# Binder variants against a Bacteroidota glyoxalase family protein

The target was a glyoxalase family protein from Bacteroidota.

Target sequence: MQIKTLTPNLMVNNVAETIMYYNSILGFELVQTVPETPPYDWAMVSTDGLALMFQSVDSMKTEFKPLEQQATGGGLSFYLRVEGVEDLYEKLKGKVTVVNDLKESFYGMTEFSIQDLNGFVLTFAENLNPSVATESSKETEQN

Starting minibinder: GPLPRKEQKYMLRYLFGAYMDLIEALREAGASEEEIAEVKQAMKEELQAFTEEQARLEEEAAAQ

A model of the two together, with the target as the first chain:
């Protein structure tokens, strides 16, 4: 058995608004909706073959009984490896809810986190110092 | 008649996945970005045609 892809299906309060949000913040393009015209039960968006799906609360809870008591955004966060994390932070700050400001982590990634309109936390990360782990290992070995 | 909306979603998810598998295979074979863009456009047209046909069938069913 080999897993080929993963396509998250996010339970959202308003599918149309979520499409616009993800287009605005990350440039995801609409692939298709069901039904064709609003109000939507479901949508798929993509960028360079990476896809997300959004499904309205009522539609998703009807399809999956275990989610009946679930709030949007709970129990899940996303970690996105990106190029241009500093430019993305400058673009988004002041426009979105920032949960963690841009910083370099102890493992050498430059990261920041936001909470989307539905409560999902997204962390954007880029390796801007590819030798940080090597430098730490070298310092340790010298001592 | 039209598919239930849940099954319309399943078909669109399937079609998108099939096109992504094709694009991956074409990239592995050295296809140009222009060739990839043509396949992406064909995908958009097929997904739209499917959704439009389902909308037409739903309107027919509601009129009966």
């Amino acid at each position: 058995m080999q897993i080929k892809t993963l396509t998250p299906n996010l339970m959202v309060n308003n599918v149309a608004e979520t499409i616009m949000y993800y287009n605005s913040i990350l440039g995801f393009e609409l692939v298709q909706t069901v039904p064709e015209t609003p109000p939507y039960d479901w949508a798929m968006v993509s960028t360079d073959g990476l896809a997300l799906m959004f499904q309205s609360v009522d539609s998703m809870k009807t399809e999956f009984k275990p989610l009946e008591q679930q709030a949007t955004g709970g129990g899940l966060s996303f970690y996105l490896r990106v190029e241009g994390v500093e430019d993305l932070y400058e673009k988004l700050k002041g426009k979105v809810t920032v949960v963690n400001d841009l910083k370099e982590s102890f493992y050498g990634m430059t990261e920041f986190s936001i909470q989307d309109l539905n409560g999902f936390v997204l962390t954007f990360a880029e390796n801007l110092n590819p030798s940080v782990a090597t430098e730490s290992s070298k310092e340790t070995e010298q001592n | 008649g039209p598919l239930p909306r849940k099954e319309q979603k399943y078909m669109l998810r399937y079609l998108f996945g099939a096109y992504m598998d094709l694009i991956e295979a074409l990239r592995e074979a050295g296809a140009s970005e222009e060739e990839i863009a043509e396949v992406k456009q064909a995908m958009k047209e097929e997904l739209q045609a499917f959704t439009e046909e389902q909308a037409r069938l739903e309107e027919e069913a509601a009129a009966q």

All structures and binding outcomes described here were computed, not measured in experiments.

## D to R at position 21, L to V at position 47

This mutant scored below the starting design, which remained the baseline. Binder D21 had formed a salt bridge with target K4, while L47 had grazed target V31 and Q32. The mutant could not be placed reliably, so repulsion between R21 and K4 was only a possible explanation.

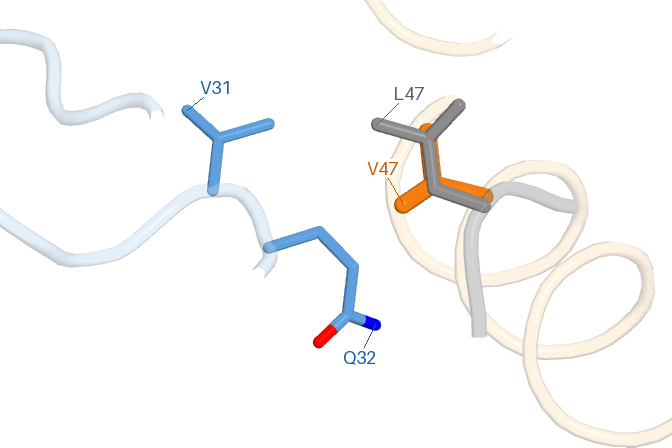
L to V at position 47 near target V31 and Q32, with the old side chain gray, the new one orange and target residues blue. Dashes in these pictures mark polar contacts in a single prediction; the discussion ignores those that don't recur across predictions.

## L to V at position 12, F to Y at position 16

Predicted binding was stronger with V12 and Y16, and both entered the baseline. Like their predecessors, V12 lay against target Q32 and W42, and Y16 covered target strand residues V31, M44, S46 and A51. On the binder's second helix, L47 gained packing and T51 a hydrogen bond with Q32. The helices may have seated better, though neither change could be credited alone.

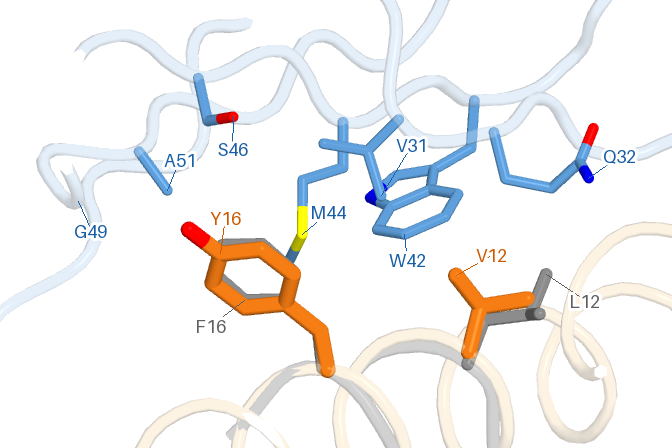
L to V at position 12 and F to Y at position 16, with target V31, Q32, W42 and M44.

## R to V at position 5, Y to H at position 16

The mutant was a poorer predicted binder than the baseline. Binder R5 had rested on target V34 and P35 and paired with target D41. Valine could not keep that salt bridge, and histidine offered a smaller ring than Y16, but no dependable model showed which mattered.

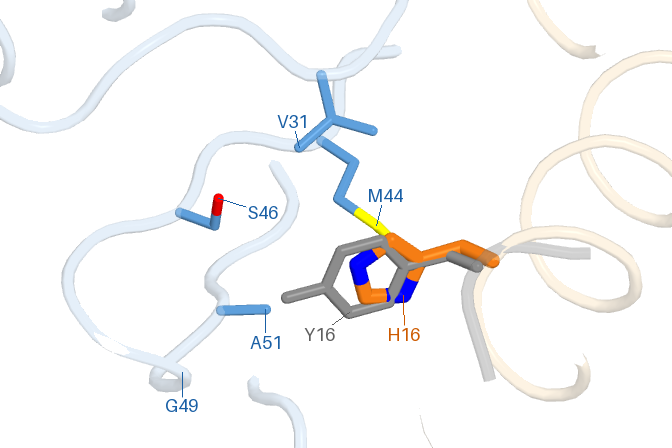
Y to H at position 16, with target V31, M44, S46 and A51.

## K to Q at position 9, E to P at position 52

The modelled interaction became far weaker. Binder K9 had contacted target W42 and Q55 and formed a salt bridge with target E63, while E52 had adjoined target E36. Glutamine removed the lysine's charge and proline may have distorted the second helix, although the mutant's placement was too uncertain to tell.

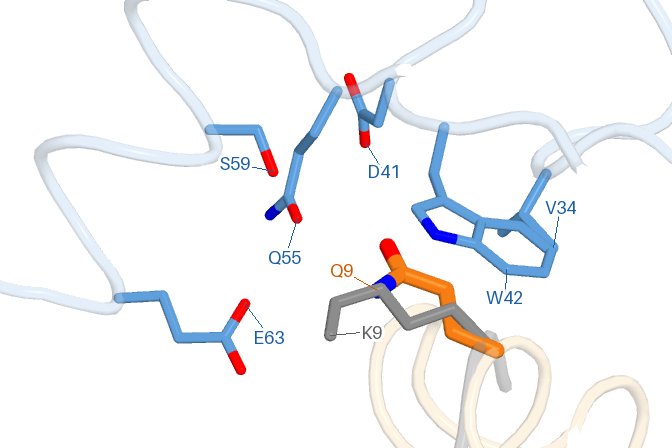
K to Q at position 9, with target W42, Q55 and E63.

## L to S at position 47, E to I at position 58

This pair scored far below the baseline. Binder L47 had met target Q32 through packing and a backbone hydrogen bond, whereas E58 had only brushed target P35. Lost bulk at position 47 was a plausible cause, but no reliable complex emerged to support it.

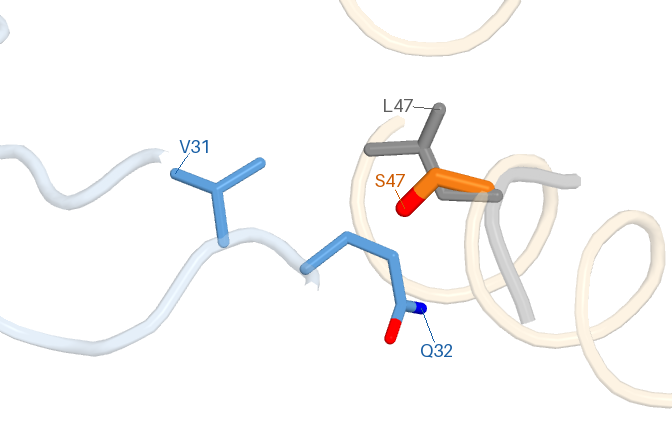
L to S at position 47, with target V31 and Q32.

## V to K at position 12, A to R at position 55

Predicted binding weakened. Binder K12 hydrogen-bonded to target Q32 and the T33 backbone, and R55 formed a salt bridge with target E36. However, binder L47 and Q48 lost their respective hydrogen bonds to Q32 and E36. The new bonds perhaps failed to repay those losses and the cost of partly burying a charge.

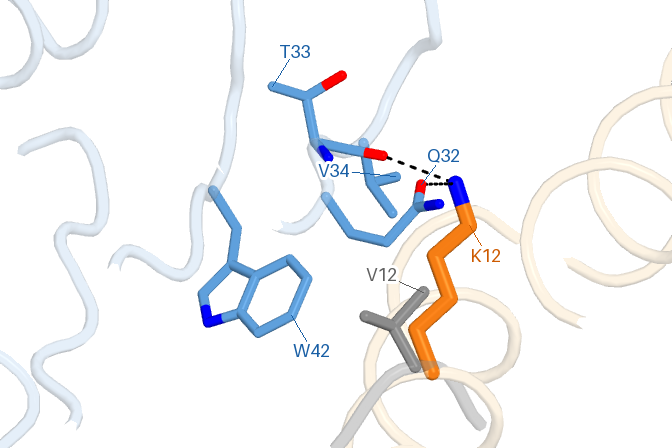
V to K at position 12, with target Q32, T33, V34 and W42.

## M to Y at position 11, T to K at position 51

These changes gave a poorer predicted binder. Neither residue at position 11 engaged the target consistently. Binder K51 reached target E36 but lacked threonine's hydrogen bond to target Q32, and neighbouring L47 and Q48 also lost contacts, suggesting that the longer side chain fitted badly.

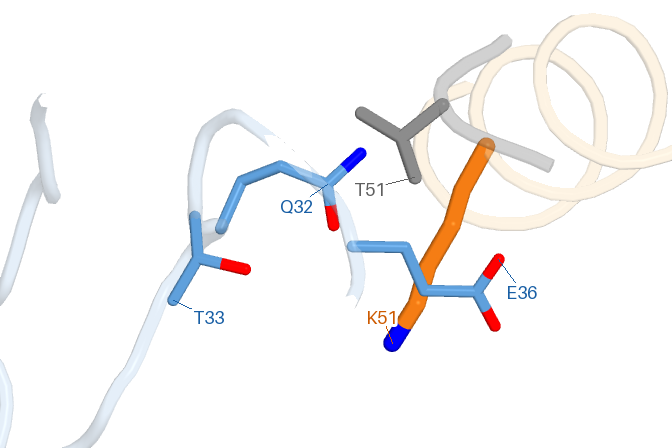
T to K at position 51, with target Q32, T33 and E36.

## L to T at position 47, E to N at position 52

The mutant scored about level with the baseline and was not kept. Binder T47 still leaned on target Q32, without the backbone hydrogen bond. N52 stayed against target E36 while removing a pairing of like charges, so a small loss and gain may have cancelled.

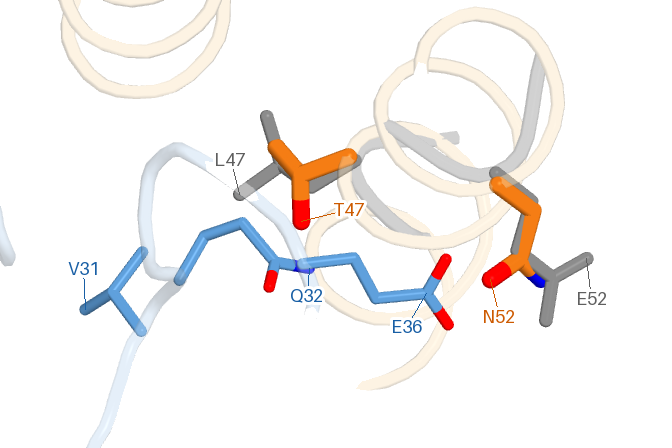
L to T at position 47 and E to N at position 52, with target V31, Q32 and E36.

## K to L at position 9, R to H at position 13

With L9 and H13, the modelled interaction got weaker. Binder L9 touched target V34 and W42 but gave up the salt bridge to target E63. H13 kept arginine's contacts with target M44 and M53, making position 9 the likelier cause.

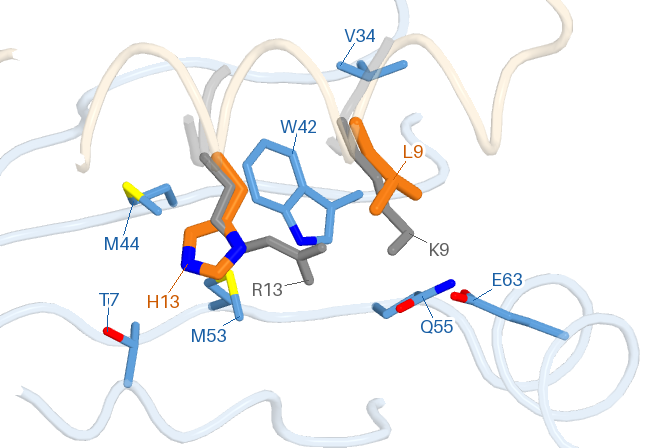
K to L at position 9 and R to H at position 13, with target W42, M44, M53 and E63.

## K to L at position 9, Y to I at position 16

This combination also scored below the baseline. The salt bridge to target E63 again disappeared, and binder I16 reached only M44 of the target patch that tyrosine had covered. Both losses probably counted, despite new contacts from binder R13 to target W42 and Q55.

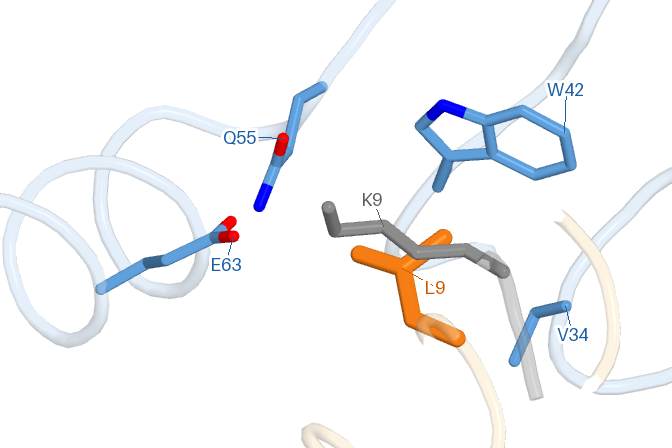
K to L at position 9, with target V34, W42, Q55 and E63.

## T to D at position 51

Aspartate alone weakened predicted binding. Binder D51 kept the hydrogen bond to target Q32 but brought a negative charge beside target E36, which lost its hydrogen bond to binder Q48. Charge repulsion was a likely explanation.

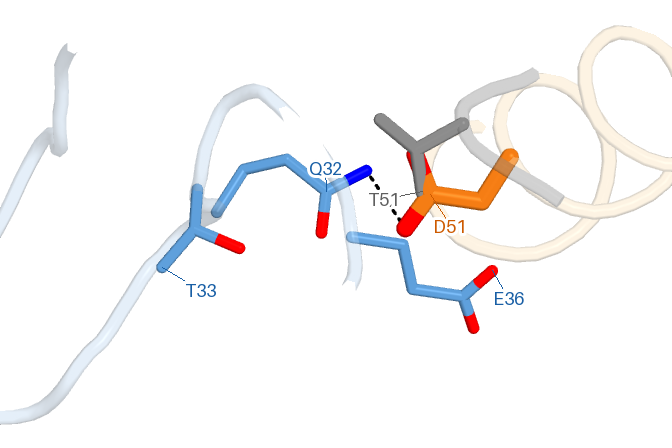
T to D at position 51, with target Q32, T33 and E36.

## Y to A at position 10, L to V at position 47

Predicted binding was essentially unchanged, and the baseline stood. Binder A10 lost tyrosine's apparently dispensable hydrogen bond to target E63, while V47 remained against target Q32. This tolerance of valine suggested that R21 had been the greater problem in the first mutant.

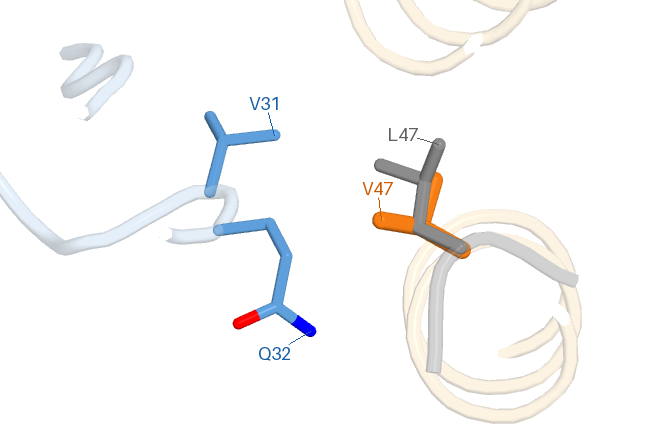
L to V at position 47, with target V31 and Q32.

## V to A at position 12, Q to G at position 48

The smaller residues made a poorer predicted binder. Binder A12 retained target W42 but no longer reached target Q32, and G48 lost glutamine's hydrogen bonds to target Q32 and E36. Glycine may also have loosened the second helix.

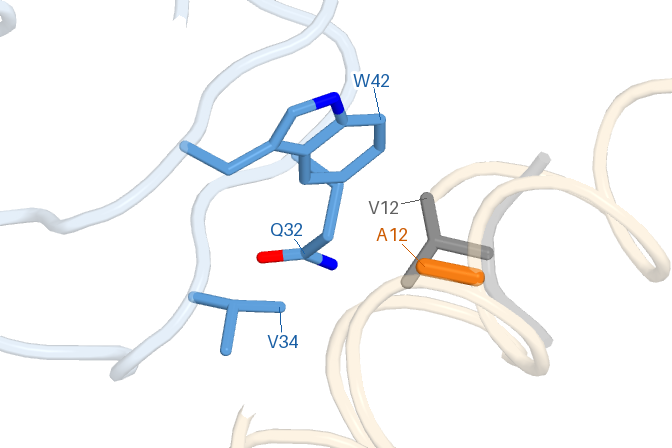
V to A at position 12, with target Q32, V34 and W42.

## R to I at position 13

The modelled interaction became far stronger, and I13 joined the baseline. Arginine had lain against target M44 and M53 without a salt bridge. Isoleucine settled against target W42 and M53, and binder K9 switched from packing to hydrogen bonding with target Q55. A compact hydrophobic side chain probably suited this nonpolar strand surface better than a charged one.

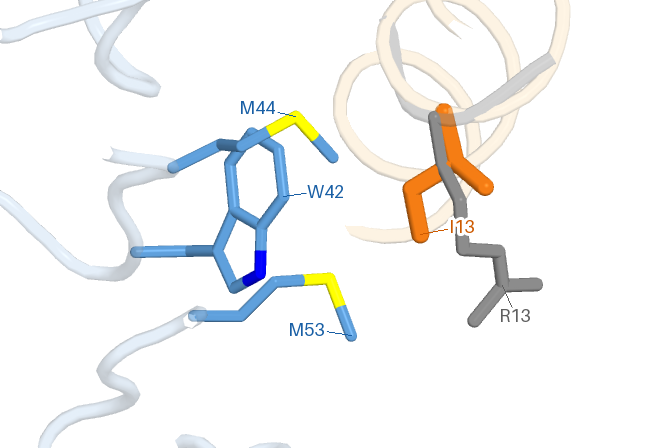
R to I at position 13, with target W42, M44 and M53.

## Y to H at position 10, E to H at position 52

The two histidines left predicted binding about the same and were not retained. Binder H10 made only marginal contact with target E63, losing tyrosine's hydrogen bond. H52 gained a hydrogen bond to target E36 as binder Q48 lost its own, possibly an even exchange.

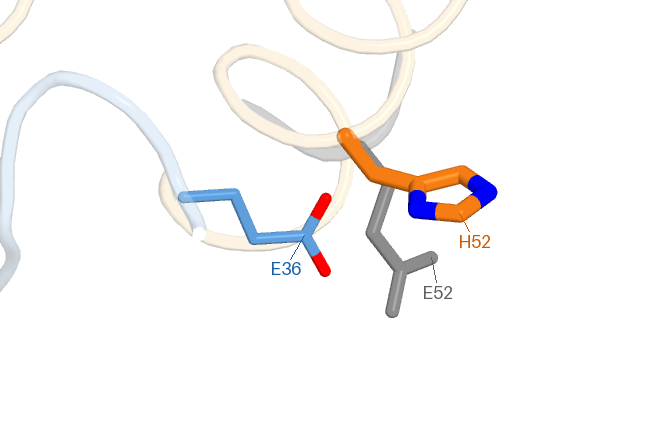
E to H at position 52, with target E36.

## V to L at position 12, E to R at position 52

This mutant scored alongside the baseline and did not replace it. Binder L12 contacted target Q32 and W42, as valine had. R52 formed a salt bridge with target E36, perhaps offset by the hydrogen bonds lost from binder L47 to Q32 and from Q48 to E36.

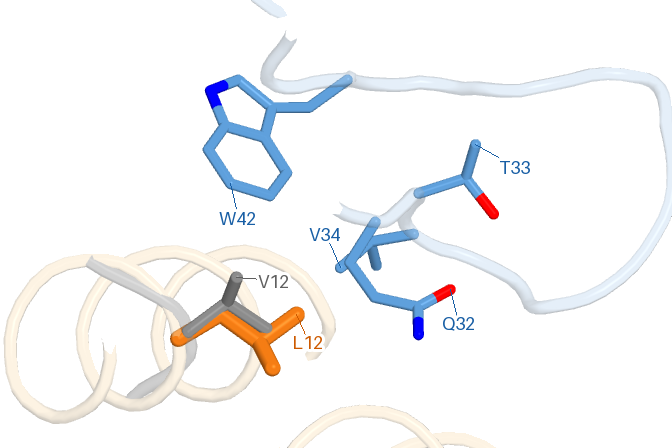
V to L at position 12, with target Q32, T33, V34 and W42.

## K to V at position 6, E to S at position 52

The mutant was a better predicted binder and became the baseline. Binder V6 rested against target E63, as lysine had. S52 replaced the like-charge contact with target E36 with side-chain and backbone hydrogen bonds. That offered the clearer explanation, although neither change was tested alone.

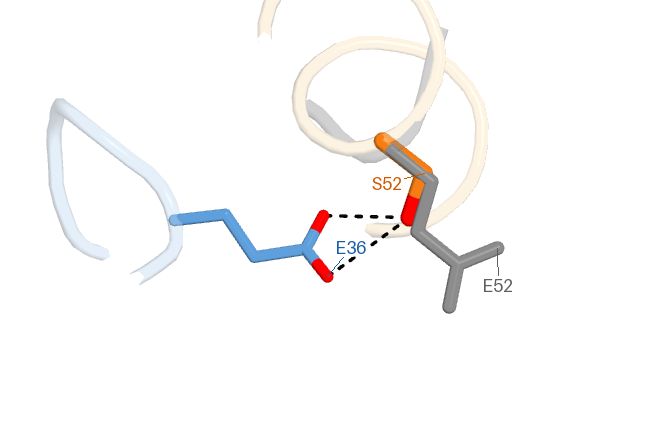
E to S at position 52, with target E36.

## Final design and target preferences

The best design scored far above the start and had a confidently modelled interface. It carried V6, V12, I13, Y16 and S52.

Final sequence: GPLPRVEQKYMVIYLYGAYMDLIEALREAGASEEEIAEVKQAMKEELQAFTSEQARLEEEAAAQ

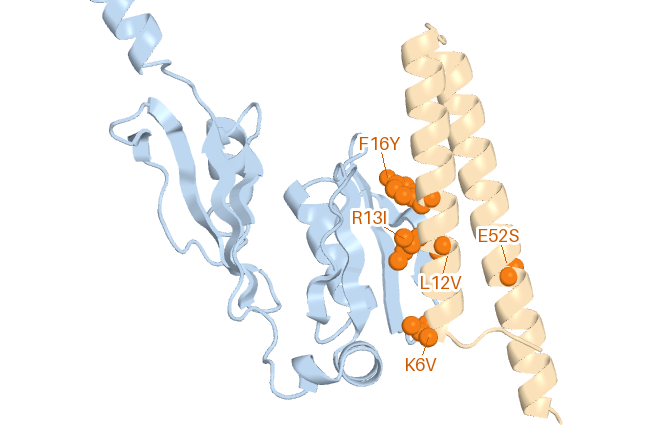
The final complex, with the target pale blue, the binder pale orange and side chains that differ from the start as orange spheres.

On the binder's first helix, the predictions favored hydrophobic coverage of the target's strands: isoleucine at position 13 against W42 and M53, valine or leucine at 12 against Q32 and W42, and a large aromatic ring at 16 over V31, M44 and A51. Only I13 was shown to help on its own. Binder K9 and R5 supplied positive charges for target E63 and D41, while position 10 tolerated change.

On the second helix, the predictions favored a branched side chain at 47 and threonine at 51 against target Q32, with a small, neutral hydrogen-bonding residue at 52 for target E36. They disfavored aspartate at 51. Paired changes also argued, less directly, against removing the charge at 9, reversing it at 21, placing lysine or alanine at 12, shrinking the ring at 16, or putting glycine or proline within the second helix.